Q: The target is an SbsA Ig-like domain-containing protein from Pseudomonadota, possibly a single domain of it, and the binder is a nanobody.

Target: MPVDPITATIIGSVVGSVIQEVNNLPPPSAPVPIEGVPRMLPENTLRGEMIVFSPTSAAVNGEMRMLAPGVQIRDPFNMVVLPGMLRQQVPVRYQTDPSGAISKVWVLSQREAAQP

Starting design: EVQLLESGGGEVQPGGSLRLSCAASGFTFSDSDMSWYRQAPGKQREWVSTIFDDGFISYAESVKGRFTISRDNAKNTLYLQMSSLRAEDTAVYYCAKIDDVKNGSPPDVKAYWGQGTLVTVKP

Predicted complex (target, then binder):
């Protein structure tokens, strides 16, 4: 017999969270959160889908690209992250340096990616 | 010398399946991230999937759920199982190893490609 309804509800909720964490199930197959922090992105940025392979190499829209030395990458919470943390294809806005290498990247939340 | 030899391409009907293989030599395969790229006629080469040396796997959105990358480190072989094939999957498929250039100038990456294997999905 299950315990009283309040206790069963609490137990069910905790077990659900632990199972999700232990199994490392991603929340809905999206590689980025629905929302990040509010921020203003520079108008002169390019948009694309990016994956990073190494500190110096990436692909944007499937095309191989170079990452500039010292590339700055910010996540949807505007935190600086290392290039090796972008191991899934994610929506970004980015800028290039004069050589064409990618020098600044903003990983977009789903809300940001939906905006024009 | 790094060598990559793709095989398994051919003609299939829409909805069909193929398994591509890439035999690798000349480097420590198990320590390398390995990728598949493809190039359709008249288009730039595009990334398809990567399997990292620790087993992490990423797919391009266009192939997610239909393609499966895998590796056999004992055989130094990279695989791409393709299913539910569509006309837009028609391309030459390349196995790739992409490294940072340690002694290159300017700072760059070194891409090693096989010769490719053609996949044709008939309309």
């Amino acid at each position: 017999m299950p315990v009283d309804p309040i206790t069963a509800t609490i137990i069910g909720s905790v077990v659900g969270s632990v199972i999700q964490e232990v199994n490392n199930l991603p929340p809905p197959s999206a590689p980025v959160p629905i929302e990040g922090v509010p921020r203003m992105l520079p108008e002169n940025t390019l948009r694309g889908e990016m994956i990073v392979f190494s500190p110096t190499s990436a692909a944007v829209n499937g095309e191989m690209r170079m990452l500039a030395p010292g590339v700055q990458i910010r996540d949807p919470f505007n935190m600086v992250v290392l290039p090796g943390m972008l191991r899934q294809q994610v929506p970004v806005r980015y800028q290039t340096d004069p050589s064409g290498a990618i020098s600044k990247v903003w990983v977009l939340s789903q809300r940001e990616a939906a905006q024009p | 010398e790094v060598q990559l030899l793709e095989s398994g391409g051919g003609e299939v009907q829409p909805g069909g399946s193929l398994r591509l293989s890439c035999a690798a030599s000349g480097f420590t395969f198990s320590d390398s991230d390995m990728s598949w790229y493809r190039q359709a006629p008249g288009k730039q080469r595009e990334w398809v999937s990567t399997i990292f040396d620790d087993g992490f796997i990423s797919y391009a959105e266009s192939v997610k759920g239909r393609f499966t990358i895998s590796r056999d480190n004992a055989k130094n072989t990279l695989y791409l199982q393709m299913s539910s094939l569509r006309a837009e999957d028609t391309a030459v498929y390349y196995c790739a190893k992409i490294d940072d250039v340690k002694n290159g100038s300017p700072p760059d990456v070194k891409a090693y490609w096989g010769q490719g294997t053609l996949v044709t999905v008939k309309p």

How does this design sit?

A: Every structure and outcome here is a model's prediction, with nothing measured experimentally. Numbering runs sequentially along each chain and follows no antibody scheme.

The binder's CDR2 loop gathers around target Arg87: Phe52 and Phe56 rest against it, Asp54 forms a salt bridge, and Ser58 hydrogen-bonds to its backbone. Framework Trp47 covers target Ile51, Phe53, Gly62 and Gln89. In CDR3, Ile98 meets target Met64, Asp100 hydrogen-bonds to target Ser54 and Thr56, and Val109 touches target Thr56, Ser57 and Met66.

Q: What does glutamine in place of the binder's Ser58 do?

A: It scores far below the start. Serine hydrogen-bonds to the backbone of target Arg87, while the variant cannot be placed reliably. Glutamine is also polar, but probably too long for that spacing.

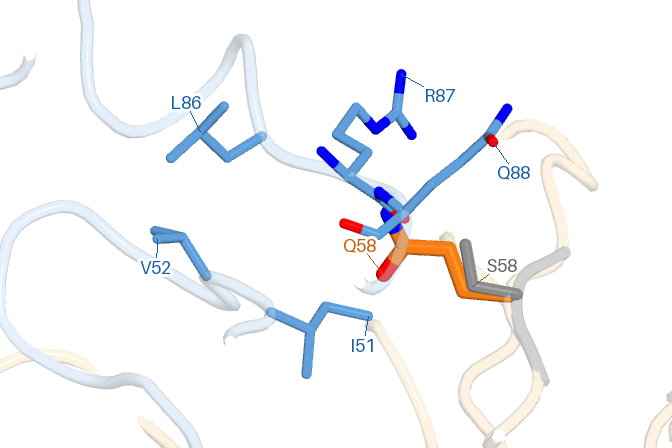
Glutamine (orange) in place of Ser58 (gray), overlaid on the earlier pose near target Ile51, Arg87 and Gln88 (blue). In every panel, a dashed line is a polar contact in that particular model; the description keeps to bonds found in a majority of the models.

Q: And isoleucine in place of Pro107, in CDR3?

A: The predicted effect is negative. Proline has no steady target contact here, yet the variant's pose is uncertain, so contacts don't explain the loss.

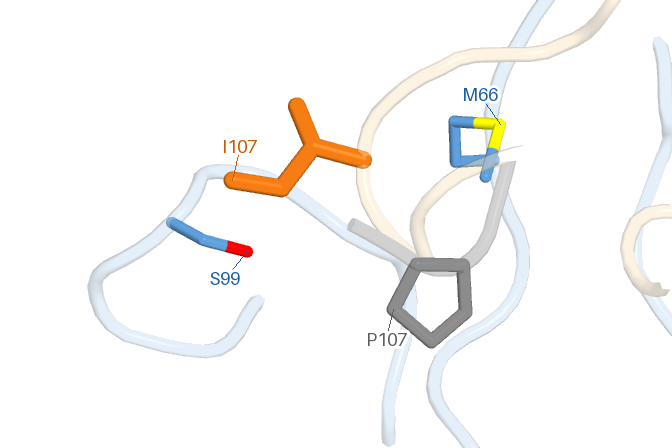
Isoleucine in place of Pro107, overlaid near target Met66 and Ser99.

Q: What about glutamate in place of Phe52?

A: That is a large predicted loss. The ring lies against target Arg87, and with glutamate no dependable pose emerges. An opposite charge apparently cannot replace a flat aromatic face beside this arginine.

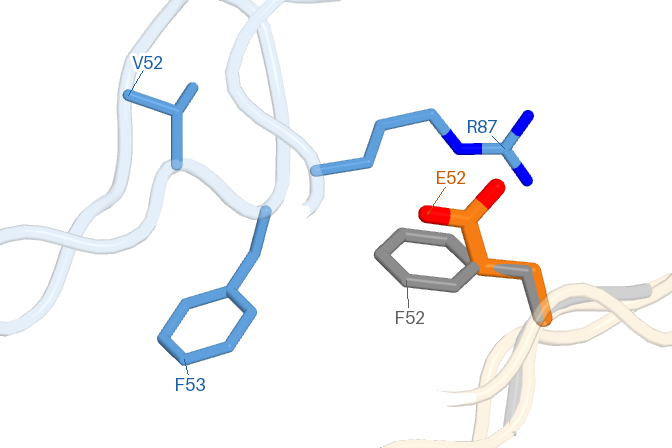
Glutamate in place of Phe52, overlaid near target Phe53 and Arg87.

Q: How does aspartate in place of Ser58 fare?

A: It scores far below the start, with no reliable pose. Aspartate is short, but cannot donate a hydrogen bond as serine can, which may matter beside the backbone of target Arg87.

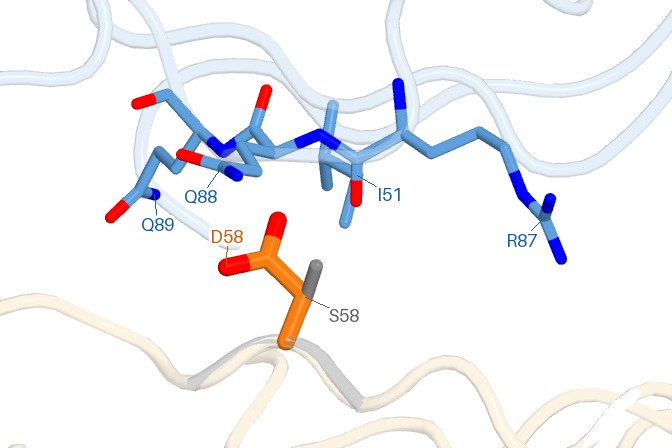
Aspartate in place of Ser58, overlaid near target Arg87, Gln88 and Gln89.

Q: And methionine in place of Ser58?

A: The predicted effect is strongly negative, and the placement is unclear. Methionine adds bulk and lacks a hydroxyl, suggesting that the spot by target Arg87 suits a small hydrogen-bonding group.

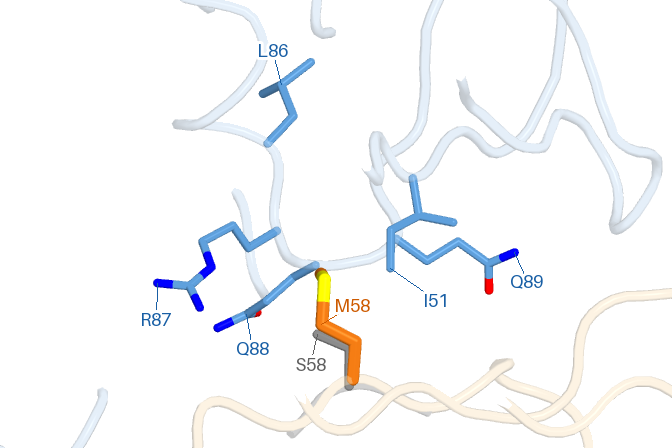
Methionine in place of Ser58, overlaid near target Ile51, Arg87 and Gln88.

Q: What happens with tryptophan in place of Phe56?

A: It brings a predicted loss. Phenylalanine touches target Arg87 and Gln88, whereas tryptophan keeps only Arg87. Binder Phe52 and Pro107 pick up target Phe53 and Pro69 respectively, while binder Glu46 leaves target Gly62. The larger ring may shift the fit.

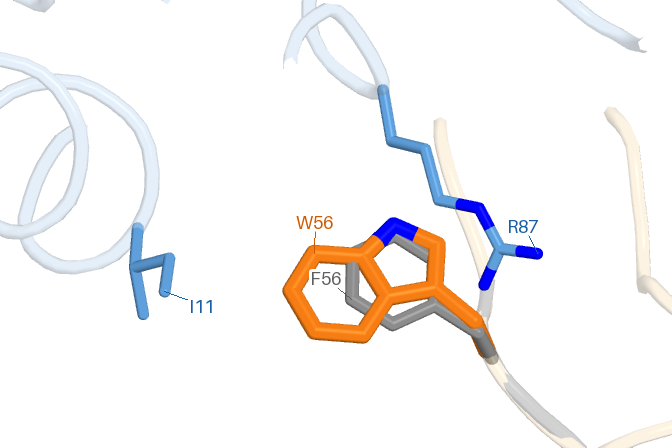
Tryptophan in place of Phe56 near target Ile11 and Arg87, with the old binder overlaid on the new pose.

Q: And glutamine in place of Phe52?

A: This variant scores far below the start. It removes the ring from target Arg87 and has no trustworthy pose, so a neutral amide seems a poor substitute too.

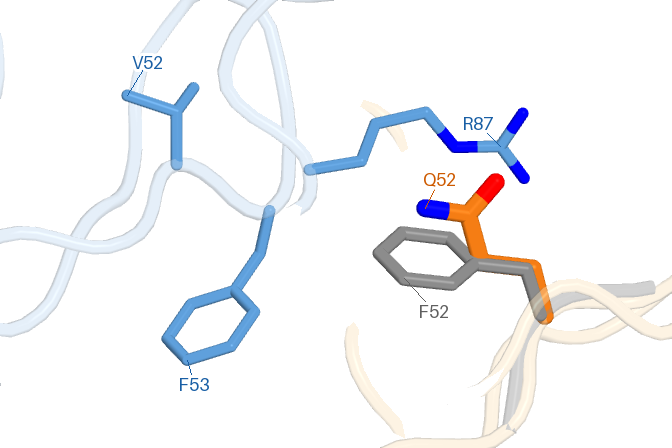
Glutamine in place of Phe52, overlaid near target Phe53 and Arg87.

Q: What of aspartate in place of Phe52?

A: The predicted loss is again large, and the pose unresolved. A short, charged side chain presumably cannot cover target Arg87 as the ring does.

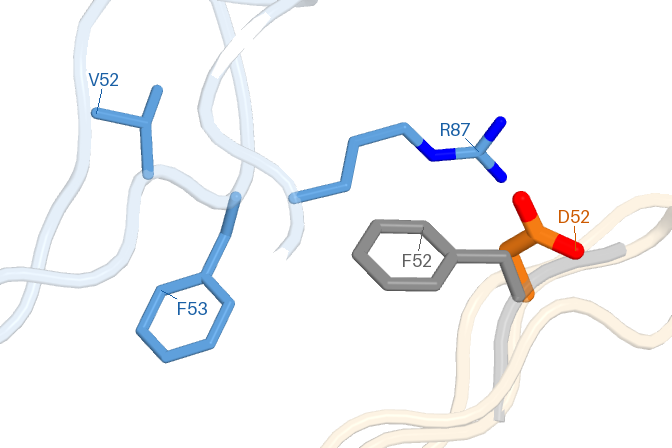
Aspartate in place of Phe52, overlaid near target Phe53 and Arg87.

Q: In CDR1, what does histidine in place of Asp33 do?

A: It gives a large predicted gain and becomes the running best. Aspartate only grazes target Phe53, while histidine lies against it and hydrogen-bonds to its backbone. Binder Phe52 and Ile98 also reach Phe53, and binder Pro106 meets target Met66. In exchange, binder Trp47 loses Phe53 and its backbone hydrogen bond to target Gly62, which binder Glu46 also leaves. A ring able to hydrogen-bond probably suits this aromatic strand residue better than a carboxylate does.

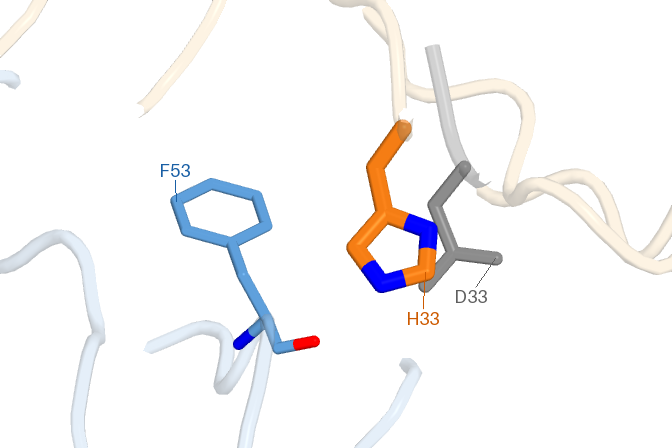
Histidine in place of Asp33, beside target Phe53.

Q: With His33 kept, what about arginine in place of Phe56?

A: It scores below the running best. Phenylalanine leans on target Arg87. Arginine, in a different pose, touches target Ile51 and Phe53 and hydrogen-bonds to the backbone of target Val52. Its positive charge sits near Arg87, and repulsion may outweigh the new contacts.

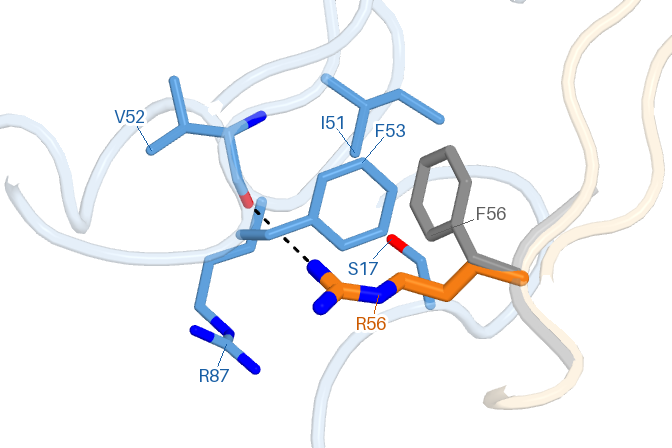
Arginine in place of Phe56 near target Ile51, Val52, Phe53 and Arg87, with the old binder overlaid.

Q: And valine in place of Phe52?

A: The predicted effect is strongly negative. The ring now spans target Phe53 and Arg87, and valine yields no convincing pose. Being hydrophobic seems insufficient without that reach.

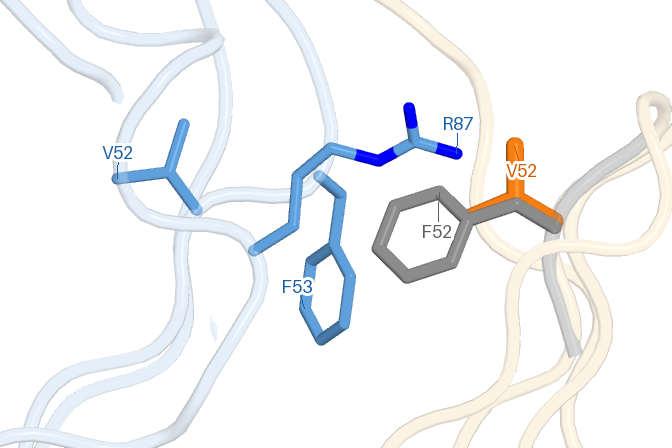
Valine in place of Phe52, overlaid near target Phe53 and Arg87.

Q: How does glutamine in place of Phe52 do alongside His33?

A: It scores far below the running best. With the ring gone from target Phe53 and Arg87, the pose is again uncertain, so His33 does not appear to compensate.

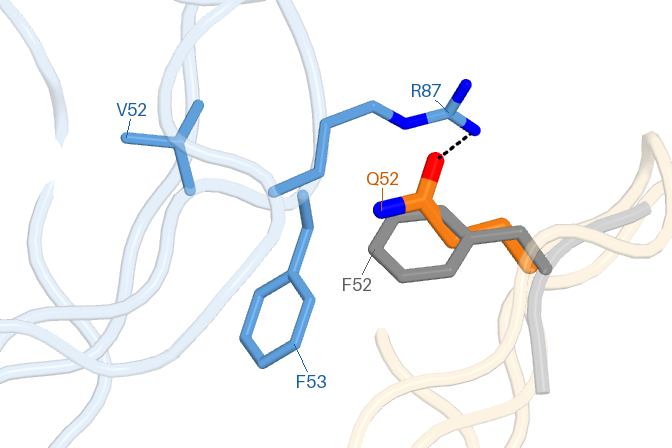
Glutamine in place of Phe52, near target Val52, Phe53 and Arg87.

Q: What about glycine in place of Pro107?

A: The predicted effect is positive, and the mutation joins His33 in the running best. Proline at this stage shares a backbone hydrogen bond with target Met66 and touches target Gly100, while glycine holds no steady contact. Contacts don't explain the gain, though a more flexible loop might.

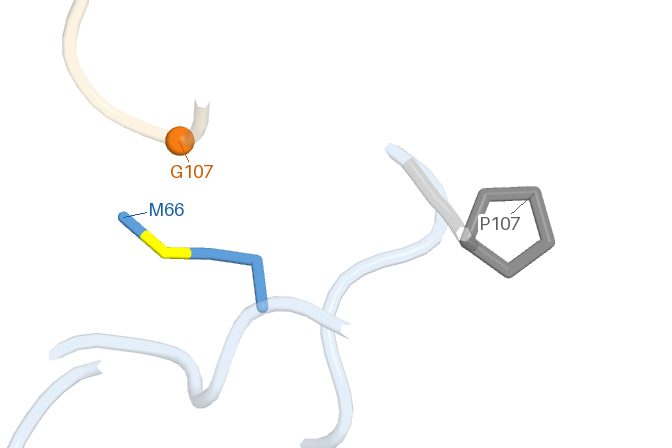
Glycine in place of Pro107 near target Met66, with the old binder overlaid.

Q: And tyrosine in place of Ser32, in CDR1?

A: The predicted effect is about neutral, so serine stays. Neither residue engages the target consistently, though binder Asp100 loses a hydrogen bond to target Ser57.

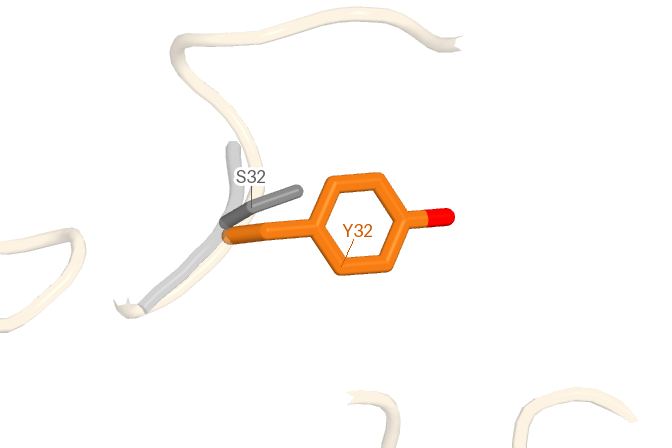
Tyrosine in place of Ser32, with no target residue near enough to draw.

Q: What does glutamine in place of Phe56 do?

A: It causes a large predicted loss. A hydrogen bond to target Arg87 replaces the ring's packing, and binder Asp100 loses its bonds to target Ser54 and Ser57. Together with tryptophan and arginine, this suggests a preference for a ring of phenylalanine's size.

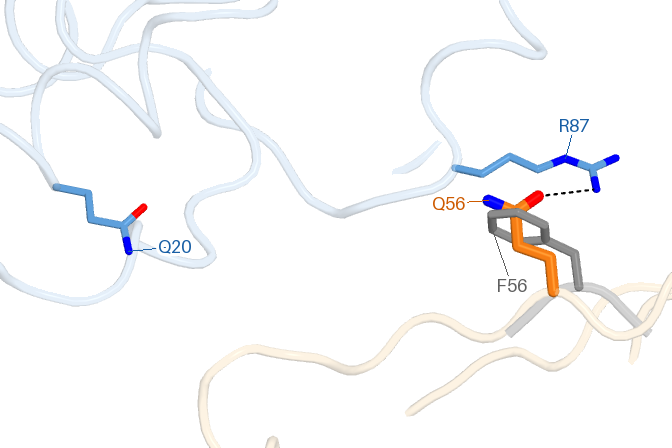
Glutamine in place of Phe56, near target Gln20 and Arg87.

Q: And valine in place of Lys110, in CDR3?

A: That scores below the running best. Lysine only brushes target Met64 and valine makes no lasting contact, so the contacts offer little explanation.

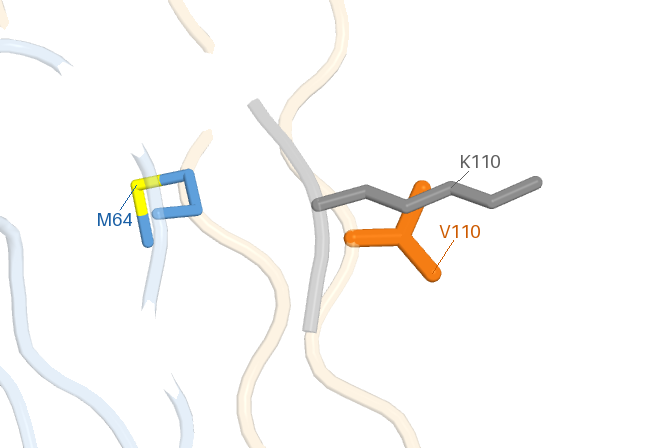
Valine in place of Lys110, near target Met64.

Q: How about histidine in place of Asp100?

A: The predicted effect is strongly negative. Aspartate hydrogen-bonds to target Ser54 and Ser57, while the variant has no settled pose. The ring may be too bulky beside these small polar residues.

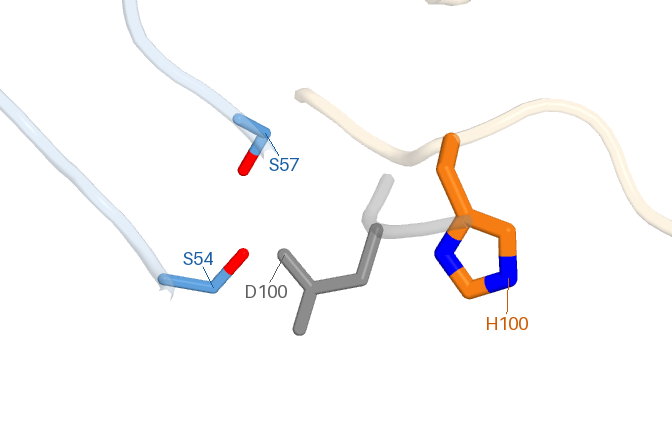
Histidine in place of Asp100, overlaid near target Ser54 and Ser57.

Q: And glycine in place of neighbouring Val101?

A: It scores above the running best and is kept. Valine touches target Thr56 and Met66, whereas glycine has no stable contact. Binder Asp100 trades its earlier hydrogen bonds to target Ser54 and Ser57 for packing against Ser54, and binder Ala111 leaves target Met64. The contacts alone don't account for the gain, but glycine may let CDR3 settle with less strain.

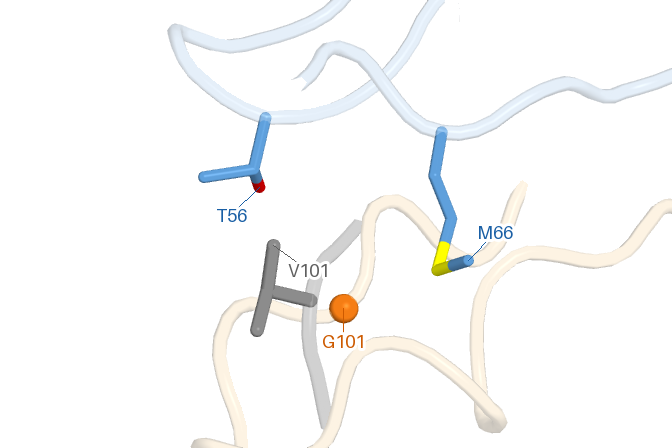
Glycine in place of Val101, near target Thr56 and Met66.

Q: Which design is best overall?

A: The one with histidine in place of Asp33 and glycine in place of both Val101 and Pro107. It scores far above the start, and its interface is predicted with confidence.

Final design: EVQLLESGGGEVQPGGSLRLSCAASGFTFSDSHMSWYRQAPGKQREWVSTIFDDGFISYAESVKGRFTISRDNAKNTLYLQMSSLRAEDTAVYYCAKIDDGKNGSPGDVKAYWGQGTLVTVKP

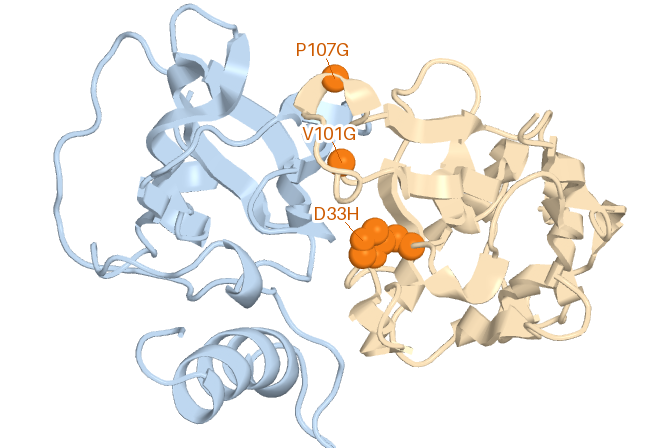
The final complex, with the target pale blue, the binder pale orange and side chains differing from the start as orange spheres.

Q: What does this target want from a binder?

A: The predictions favor rings around target Phe53 and Arg87: binder His33 on the former, Phe56 on the latter and Phe52 across both. They also favor small, polar Ser58 at the backbone of target Arg87. Binder Asp54 supplies a salt bridge and Trp47 broad packing, while Ile98, Pro106 and Val109 cover target Met64 and Met66, though no variant tests these five. In CDR3, the predictions favor Asp100, whose backbone ends up hydrogen-bonded to target Ser54 and Thr56, along with glycine at 101 and 107 and lysine over valine at 110.

They disfavor removing the ring at binder position 52 or 56, enlarging it at 56, and adding bulk at 58, 100 or 107. Acidic side chains at 52 or 58 also bring large predicted losses, even with the target's positive Arg87 so close.